# Editing a minibinder against a thermonuclease family protein

The target is a thermonuclease family protein from Cyanophyceae.

Target sequence: MKFKTLLNAAVLFIGLGLAAYSQLNKGSQSEQVTVVPQSAETREFERWQLKEGSIYDGDTLRVVRGDEELKIRFCGIDAPERDQEFGIESRDYLRSLVDMGNGELMIVPIEKDRYGRTVAEVYVPDRKTSAINLNLEMVRAGYAWHYAQYSDTCTMRDQLIAAEGMAKQEKAGIWTGNPQPPWEFRKANK

Starting binder: MSEYEKLKEEFKKYGVFVNGKKDNKFSVTITVPEGKIFRSFFVDFENKEELLEYMRNLLEEVKKQ

This is the structural model for those sequences.
């Protein structure tokens, strides 16, 4: 299966770094050494804490760091409105994802929108060199749409397309039915 | 099409996504489906040639799977 192969490749890549380090100390189990370039470094992440009680939908939240506070808009996705079908479920799913990381978030800012929100990629750190992408998770689980109209500046557009396709095929969340997208819901309820 | 863009397209055939984030640090995010989640790995390089060599080697490993 290609997914199993992809997982193995990712594990091998991390494991090659560990194996090379091991070999400096031992030198017994190395087979094919693919040396990770010395210049390959983990990216420094902007670490923030969720502002308690700030999640009311599936595509916005606030974060704090010292005296700084940012209103975050998830790049490239659009979650159901709070009063829309699946709105509460979408909110609750985002809350559960953030809770898995004990409220710690990595924010990669893309731009400021006209409302003063930081449009961003949002991650939960889960290992020293990796993270779970919450923009993709919301779409993959069927609790947000890929917002194609506004995803041109979002670097994960291809991943969002793939995640939405998987959600549709699995009939996850909003895809259990024939859902109205939030931009149409907003237009209809003006 | 640049070698970088060609390599990104090849990775997609295996469900792997490589994206540049910013300016001159030659930083990429590598995103892989891992069961029911997407996991991202963050890798920085000193220059373009180191990035490309890394991508070539990773793609060879991915193809072996």
């Amino acid at each position: 299966m290609k997914f199993k192969t992809l997982l193995n490749a990712a594990v091998l890549f991390i494991g090659l770094g560990l194996a090379a380090y091991s070999q400096l100390n031992k030198g017994s189990q190395s087979e094919q050494v693919t040396v990770v370039p010395q210049s390959a470094e983990t990216r420094e992440f902007e670490r923030w804490q969720l502002k308690e009680g700030s999640i009311y939908d599936g595509d916005t939240l606030r974060v704090v760091r010292g005296d700084e506070e940012l209103k975050i808009r998830f790049c490239g996705i659009d979650a159901p409105e709070r009063d829309q079908e699946f709105g509460i479920e979408s909110r609750d799913y985002l809350r559960s994802l953030v809770d898995m990381g004990n409220g710690e978030l990595m924010i990669v800012p893309i731009e400021k929108d006209r409302y003063g929100r930081t449009v961003a990629e949002v991650y939960v750190p889960d290992r020293k060199t990796s993270a779970i992408n919450l923009n993709l998770e919301m779409v993959r689980a069927g609790y947000a749409w890929h917002y194609a109209q506004y995803s041109d500046t979002c670097t994960m557009r291809d991943q969002l397309i793939a995640a939405e396709g998987m959600a549709k095929q699995e009939k996850a969340g909003i895809w259990t039915g024939n859902p109205q997208p939030p931009w149409e819901f907003r237009k209809a309820n003006k | 099409m640049s070698e970088y863009e060609k390599l990104k397209e090849e990775f997609k055939k295996y469900g792997v996504f490589v994206n540049g984030k910013k300016d001159n640090k030659f930083s990429v995010t590598i995103t892989v489906p891992e069961g029911k989640i997407f996991r991202s790995f963050f890798v920085d390089f000193e220059n373009k040639e180191e990035l490309l060599e890394y991508m070539r080697n990773l793609l060879e490993e991915v193809k072996k799977q």

All structures and outcomes here come from computation, not laboratory measurement.

## S40→D

Binder S40, in strand 3, rests against target Y123 and pairs backbones with target A131. How does S40→D change affinity?

Prediction: It probably raises it, and this variant becomes the baseline. D40 keeps both contacts and hydrogen-bonds to target Y123, whose hydroxyl plausibly suits a carboxylate. The pose shifts, adding a hydrogen bond between binder T31 and target Q159.

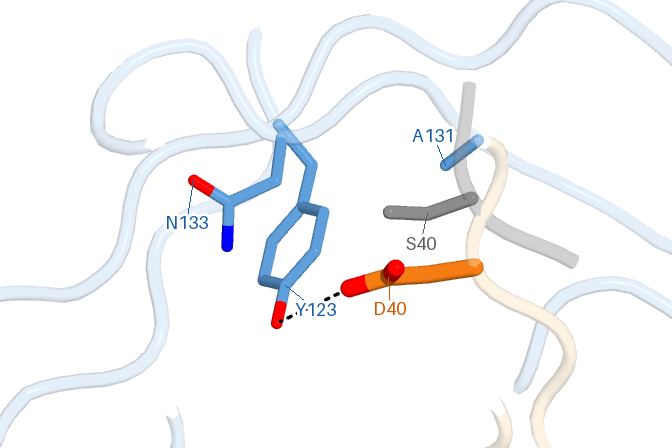
S40→D, with the old side chain gray, the new one orange, and target Y123, A131 and N133 blue. These views use one predicted model apiece and draw its polar contacts as dashes; the text goes by what most predictions agree on, which may be fewer bonds.

## P33→Y, F41→Y and V43→L

Binder P33 has no stable contact, F41 meets target V36 and S130, and V43 grazes target S39, A40 and R43. Would you agree that this variant should bind better?

Prediction: Agree, and all three edits join the baseline. Y33 lies against target R140 and M166, Y41 adds target V35 and T129, and L43 reaches target V36. Binder F38 gains backbone hydrogen bonds to target N133 and E137. Broader packing probably helps, though no single edit can be credited.

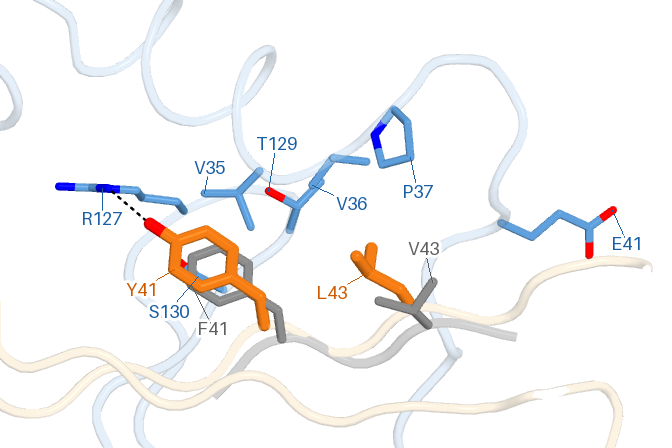
F41→Y and V43→L with target V35, V36, T129 and S130.

## G35→I, K36→Q and D40→M

In a binder loop, G35 lacks a partner and K36 brushes target E137 and R140. Binder D40 hydrogen-bonds to target Y123 and N133. Could you say whether these edits improve affinity?

Prediction: No, modelled affinity drops sharply, so the baseline stays. I35 and Q36 make only glancing contact. M40 still packs but loses both side-chain hydrogen bonds, a likely cause. Binder F38 and F42 also lose their backbone pairing with the target.

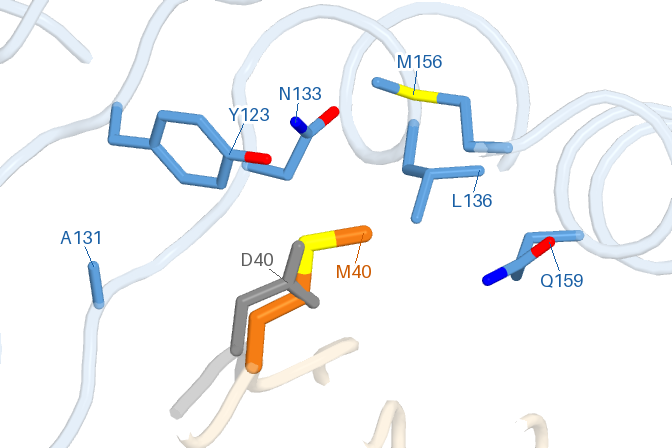
D40→M with target Y123, A131 and N133.

## K12→L

Binder K12, in helix 1, forms a salt bridge with target D158. Does K12→L make the binder less sticky?

Prediction: No, it is about equally sticky, and K12 stays. Leucine finds no lasting contact, suggesting that the bridge contributes little.

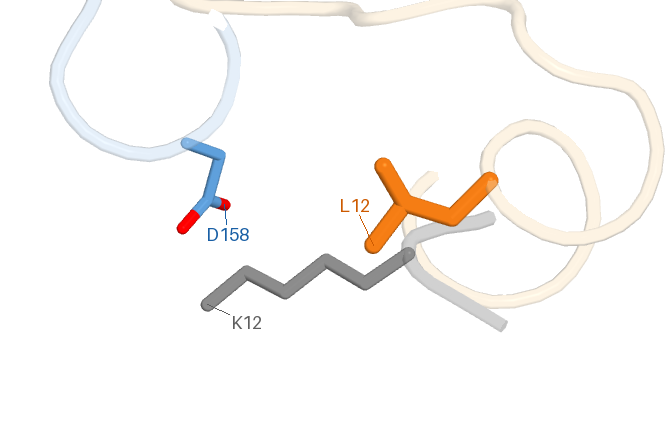
K12→L with target D158.

## N19→L and I37→N

Binder N19, in strand 1, hydrogen-bonds to target Q159 and the T155 backbone. Binder I37, in strand 3, sits against target I132 and E137. How do these edits change affinity?

Prediction: They probably leave it about unchanged, and neither is kept. L19 trades its bonds for packing against target T155, while N37 keeps its contacts and hydrogen-bonds to target E137. The effects may be small or may cancel.

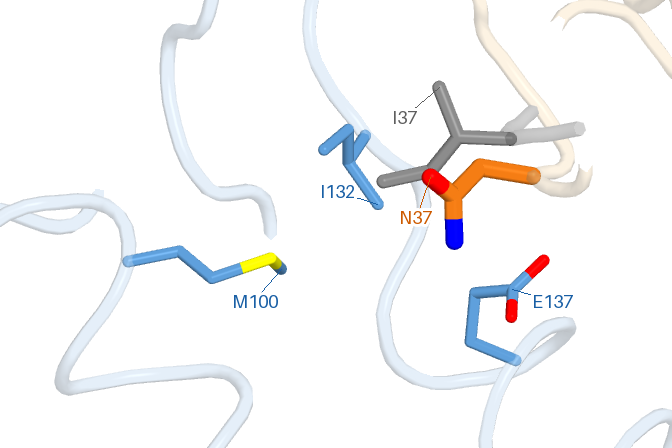
I37→N with target M100, I132 and E137.

## K12→R and D40→L

Binder K12 pairs with target D158, and D40 bonds to target Y123 and N133. Claim: this variant is predicted to beat the baseline. Agree or disagree?

Prediction: Disagree; it binds worse and is dropped. R12 preserves the salt bridge, so suspicion falls on L40, which reaches target M156 but cannot form aspartate's side-chain hydrogen bonds.

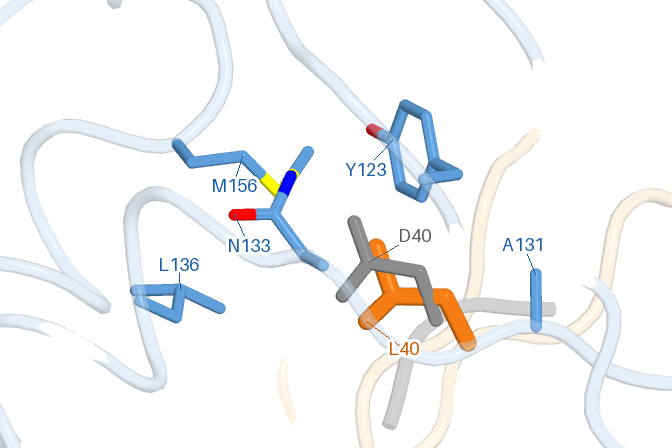
D40→L with target Y123, N133 and M156.

## D40→N, F42→V and E50→L

Binder D40 bonds to target Y123 and N133, F42 nestles among target R43, F45, M106 and Y123, and E50 has no regular partner. Do these edits improve affinity?

Prediction: No, computed affinity drops, and the baseline stands. N40 loses those bonds despite being polar, V42 no longer reaches target M106 or Y123, and L50 only skims target S39. Losing the carboxylate, the large ring or both could explain the decline.

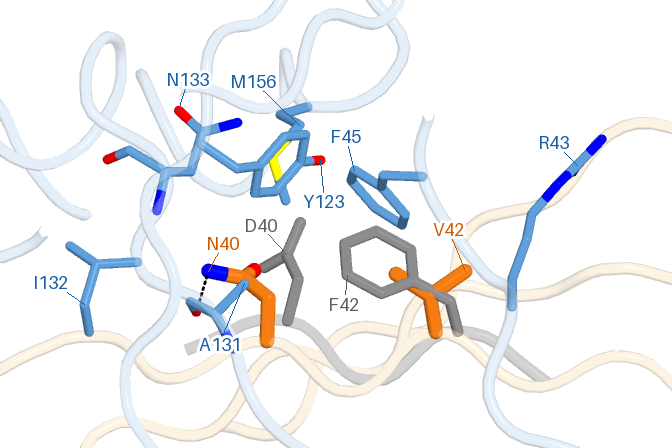
D40→N and F42→V with target R43, F45, Y123 and N133.

## K12→E and N19→R

Binder K12 bridges to target D158, while N19 bonds to target T155 and Q159. Is this variant less sticky?

Prediction: No, it is about as sticky, and the baseline remains. E12 puts a like charge near target D158. R19 may compensate through a salt bridge with target E121 and hydrogen bonds to target Y123 and T155, or both positions may simply be tolerant.

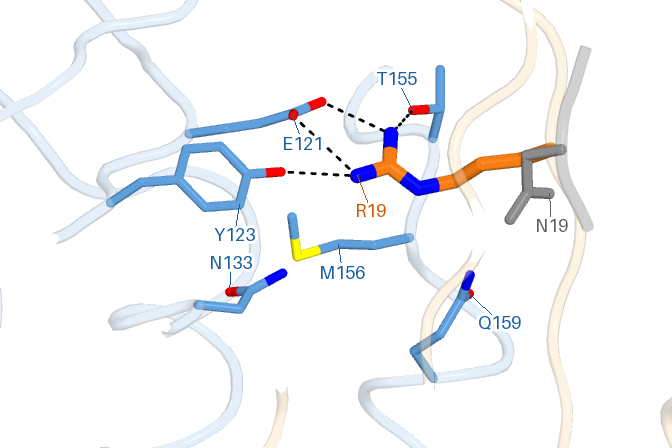
N19→R with target E121, Y123 and T155.

## K12→Q, F17→D and Y33→E

Binder K12 pairs with target D158. In strands 1 and 2, F17 covers target D158 and Q159, and Y33 covers target R140 and M166. What happens to affinity?

Prediction: It probably falls steeply, and the edits are discarded. The binder adopts a different pose, with no stable contact at any edited position. Since position 12 tolerates other edits, replacing the two rings with acids is the likelier cause.

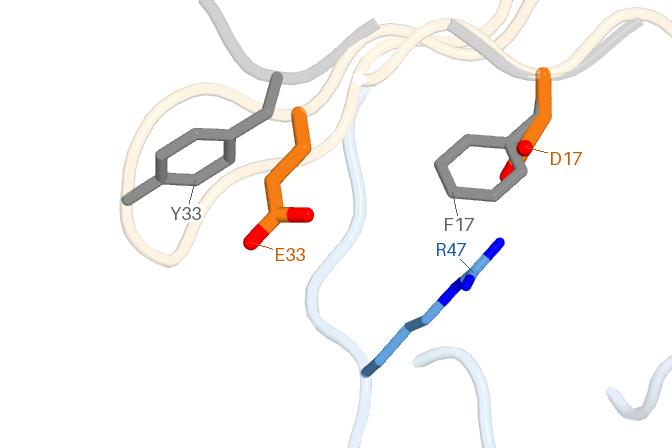
Y33→E and F17→D with target R47, the old binder overlaid on the new pose.

## E50→S

Binder E50, in helix 2, has no consistent target contact. Would you agree that E50→S should bind better?

Prediction: Disagree; it is about equal and is not adopted. The pose shifts, but serine also finds no partner, which probably explains the tie.

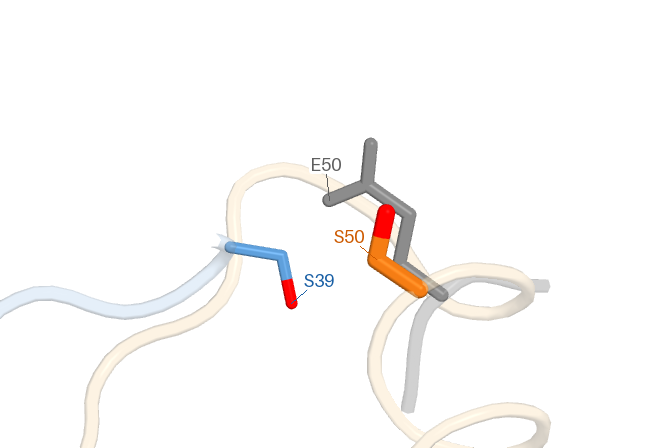
E50→S with target S39.

## K36→M and E61→H

Binder K36 grazes target E137 and R140, while E61, in helix 2, lacks a partner. Can you tell whether these edits improve affinity?

Prediction: No, expected affinity holds steady, and neither is kept. Both new residues make only faint contacts, apparently too peripheral to matter.

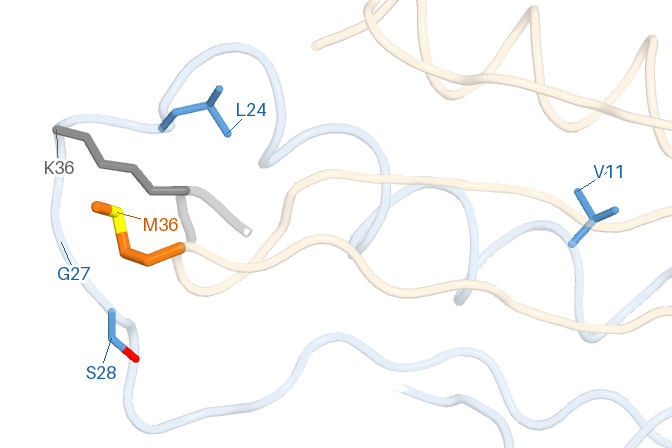
K36→M with target L24 and G27.

## F38→N, L58→E and Q65→M

Binder F38, in strand 3, fits among target L136, R140, A163 and M166. Binder L58 brushes target T34, and Q65 has no settled contact. Does the binder become less sticky?

Prediction: Yes, far less sticky, so the baseline stays. Of the ring's packing partners, N38 retains only target L136. E58 meets target A10, and M65 skims target I14 and G15. Emptying a largely hydrophobic pocket probably does most of the damage, though F38→N is not tested alone.

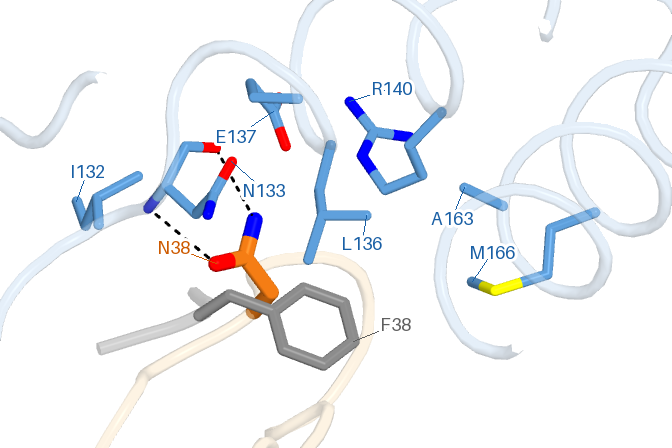
F38→N with target L136, R140, A163 and M166.

## K36→R and R39→W

Binder K36 lightly contacts target E137 and R140. Binder R39, in strand 3, forms a salt bridge with target D126 and lies against target R127. How does affinity respond?

Prediction: It probably falls, and the variant is dropped. R36 makes a backbone hydrogen bond to target R140, and W39 packs against target D126, A131 and I132. That packing may not repay the loss of the salt bridge, or of another between binder E34 and target R127.

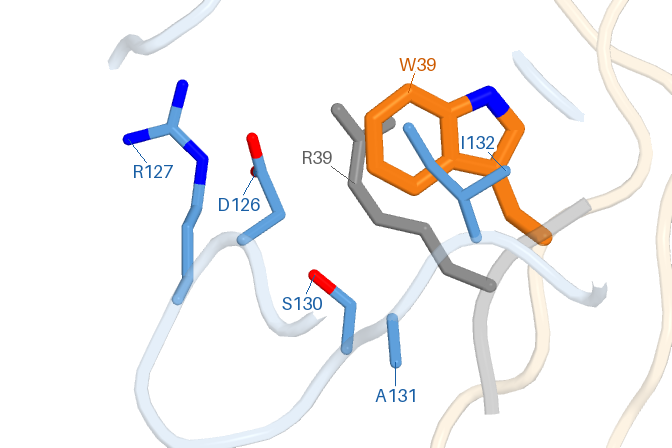
R39→W with target D126, A131 and I132.

## R39→E, E46→K and Y54→Q

Binder R39 pairs with target D126, loop residue E46 sits near the like-charged target E41, and Y54, in helix 2, contacts target V35 and P37. Claim: predicted binding improves. Agree or disagree?

Prediction: Disagree; it worsens, and the baseline holds. E39 faces target D126 with the same charge, K46 has no partner, and Q54 loses the tyrosine's contacts. Repulsion and lost packing may both contribute.

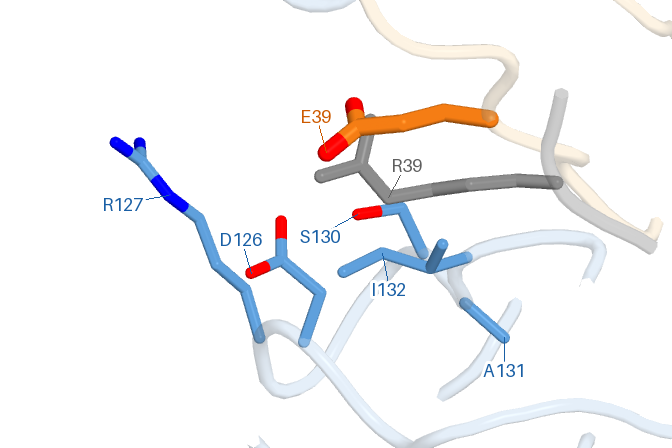
R39→E with target D126 and R127.

## E34→T

Binder E34, in strand 2, forms a salt bridge with target R127. Would you say E34→T improves affinity?

Prediction: No, modelled affinity is steady, and E34 stays. Threonine gives up the bridge and merely grazes target E31, so this charge pair seems dispensable.

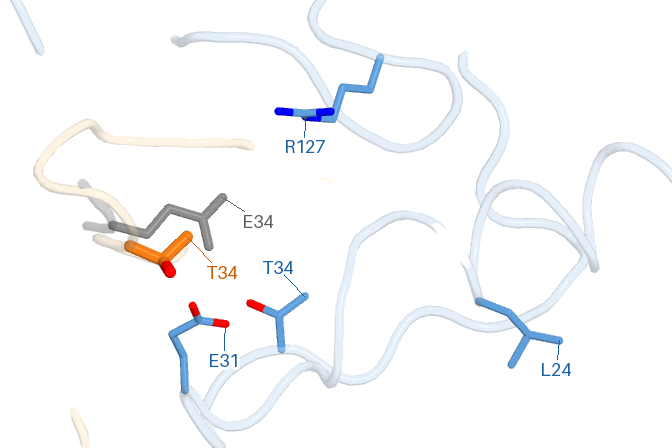
E34→T with target E31 and R127.

## V28→I and I37→F

Binder V28, in strand 2, bonds through its backbone to target R43, while I37 rests on target I132 and E137. Is this variant less sticky?

Prediction: No, it is stickier and becomes the baseline. I28 keeps the backbone bond, and F37 adds target M100 to its contacts. The ring's longer hydrophobic reach is a plausible reason, although neither edit is tested separately.

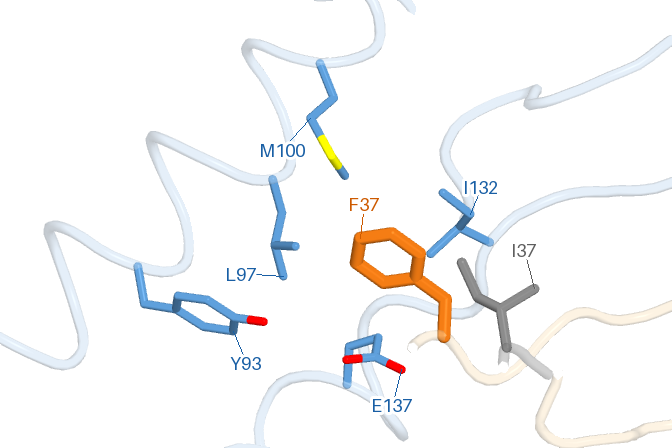
I37→F with target M100, I132 and E137.

## K64→S

Binder K64, in helix 2, makes no lasting target contact. How does K64→S change affinity?

Prediction: It probably leaves it unchanged, and the baseline stays. Serine is likewise unengaged, suggesting that this position lies outside the interface.

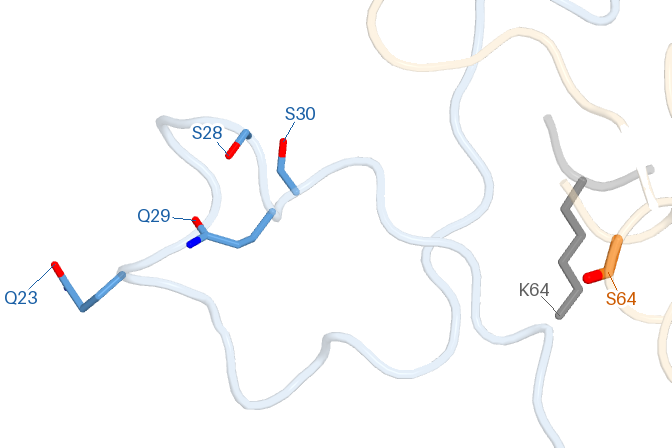
K64→S with target Q23, S28, Q29 and S30.

## What this target wants from a binder

The best design carries V28→I, P33→Y, I37→F, S40→D, F41→Y and V43→L, and is predicted to bind far better than the start.

Final binder: MSEYEKLKEEFKKYGVFVNGKKDNKFSITITVYEGKFFRDYFLDFENKEELLEYMRNLLEEVKKQ

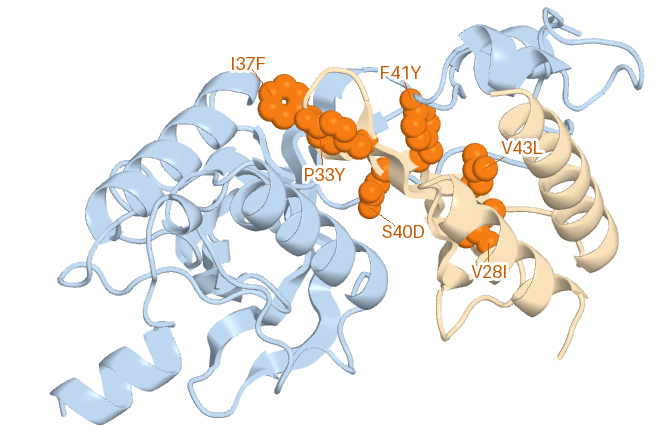
The final complex, with the target pale blue, the binder pale orange and the changed side chains as orange spheres.

The predictions favor an interface centered on binder strand 3, which pairs backbones with target A131 and N133. The clearest preference is aspartate at binder position 40, hydrogen-bonded to target Y123 and N133. Serine does worse there, as do the combined variants carrying methionine, leucine or asparagine.

Around this polar anchor, the predictions favor aromatic binder residues: F38 by target L136, A163 and M166; Y33 over target R140 and M166; F37 reaching target M100; and F42 against target M106 and Y123. Binder F17, Y41 and Y54 extend the packing, and R39 supplies a positive charge for target D126. These preferences are inferred from grouped edits.

The models disfavor swapping those rings for small or polar side chains, or placing an acid at binder position 39. Edits at binder positions 12, 19, 34, 50, 61 and 64 can leave predicted affinity about level, so even a salt bridge need not mark an essential residue.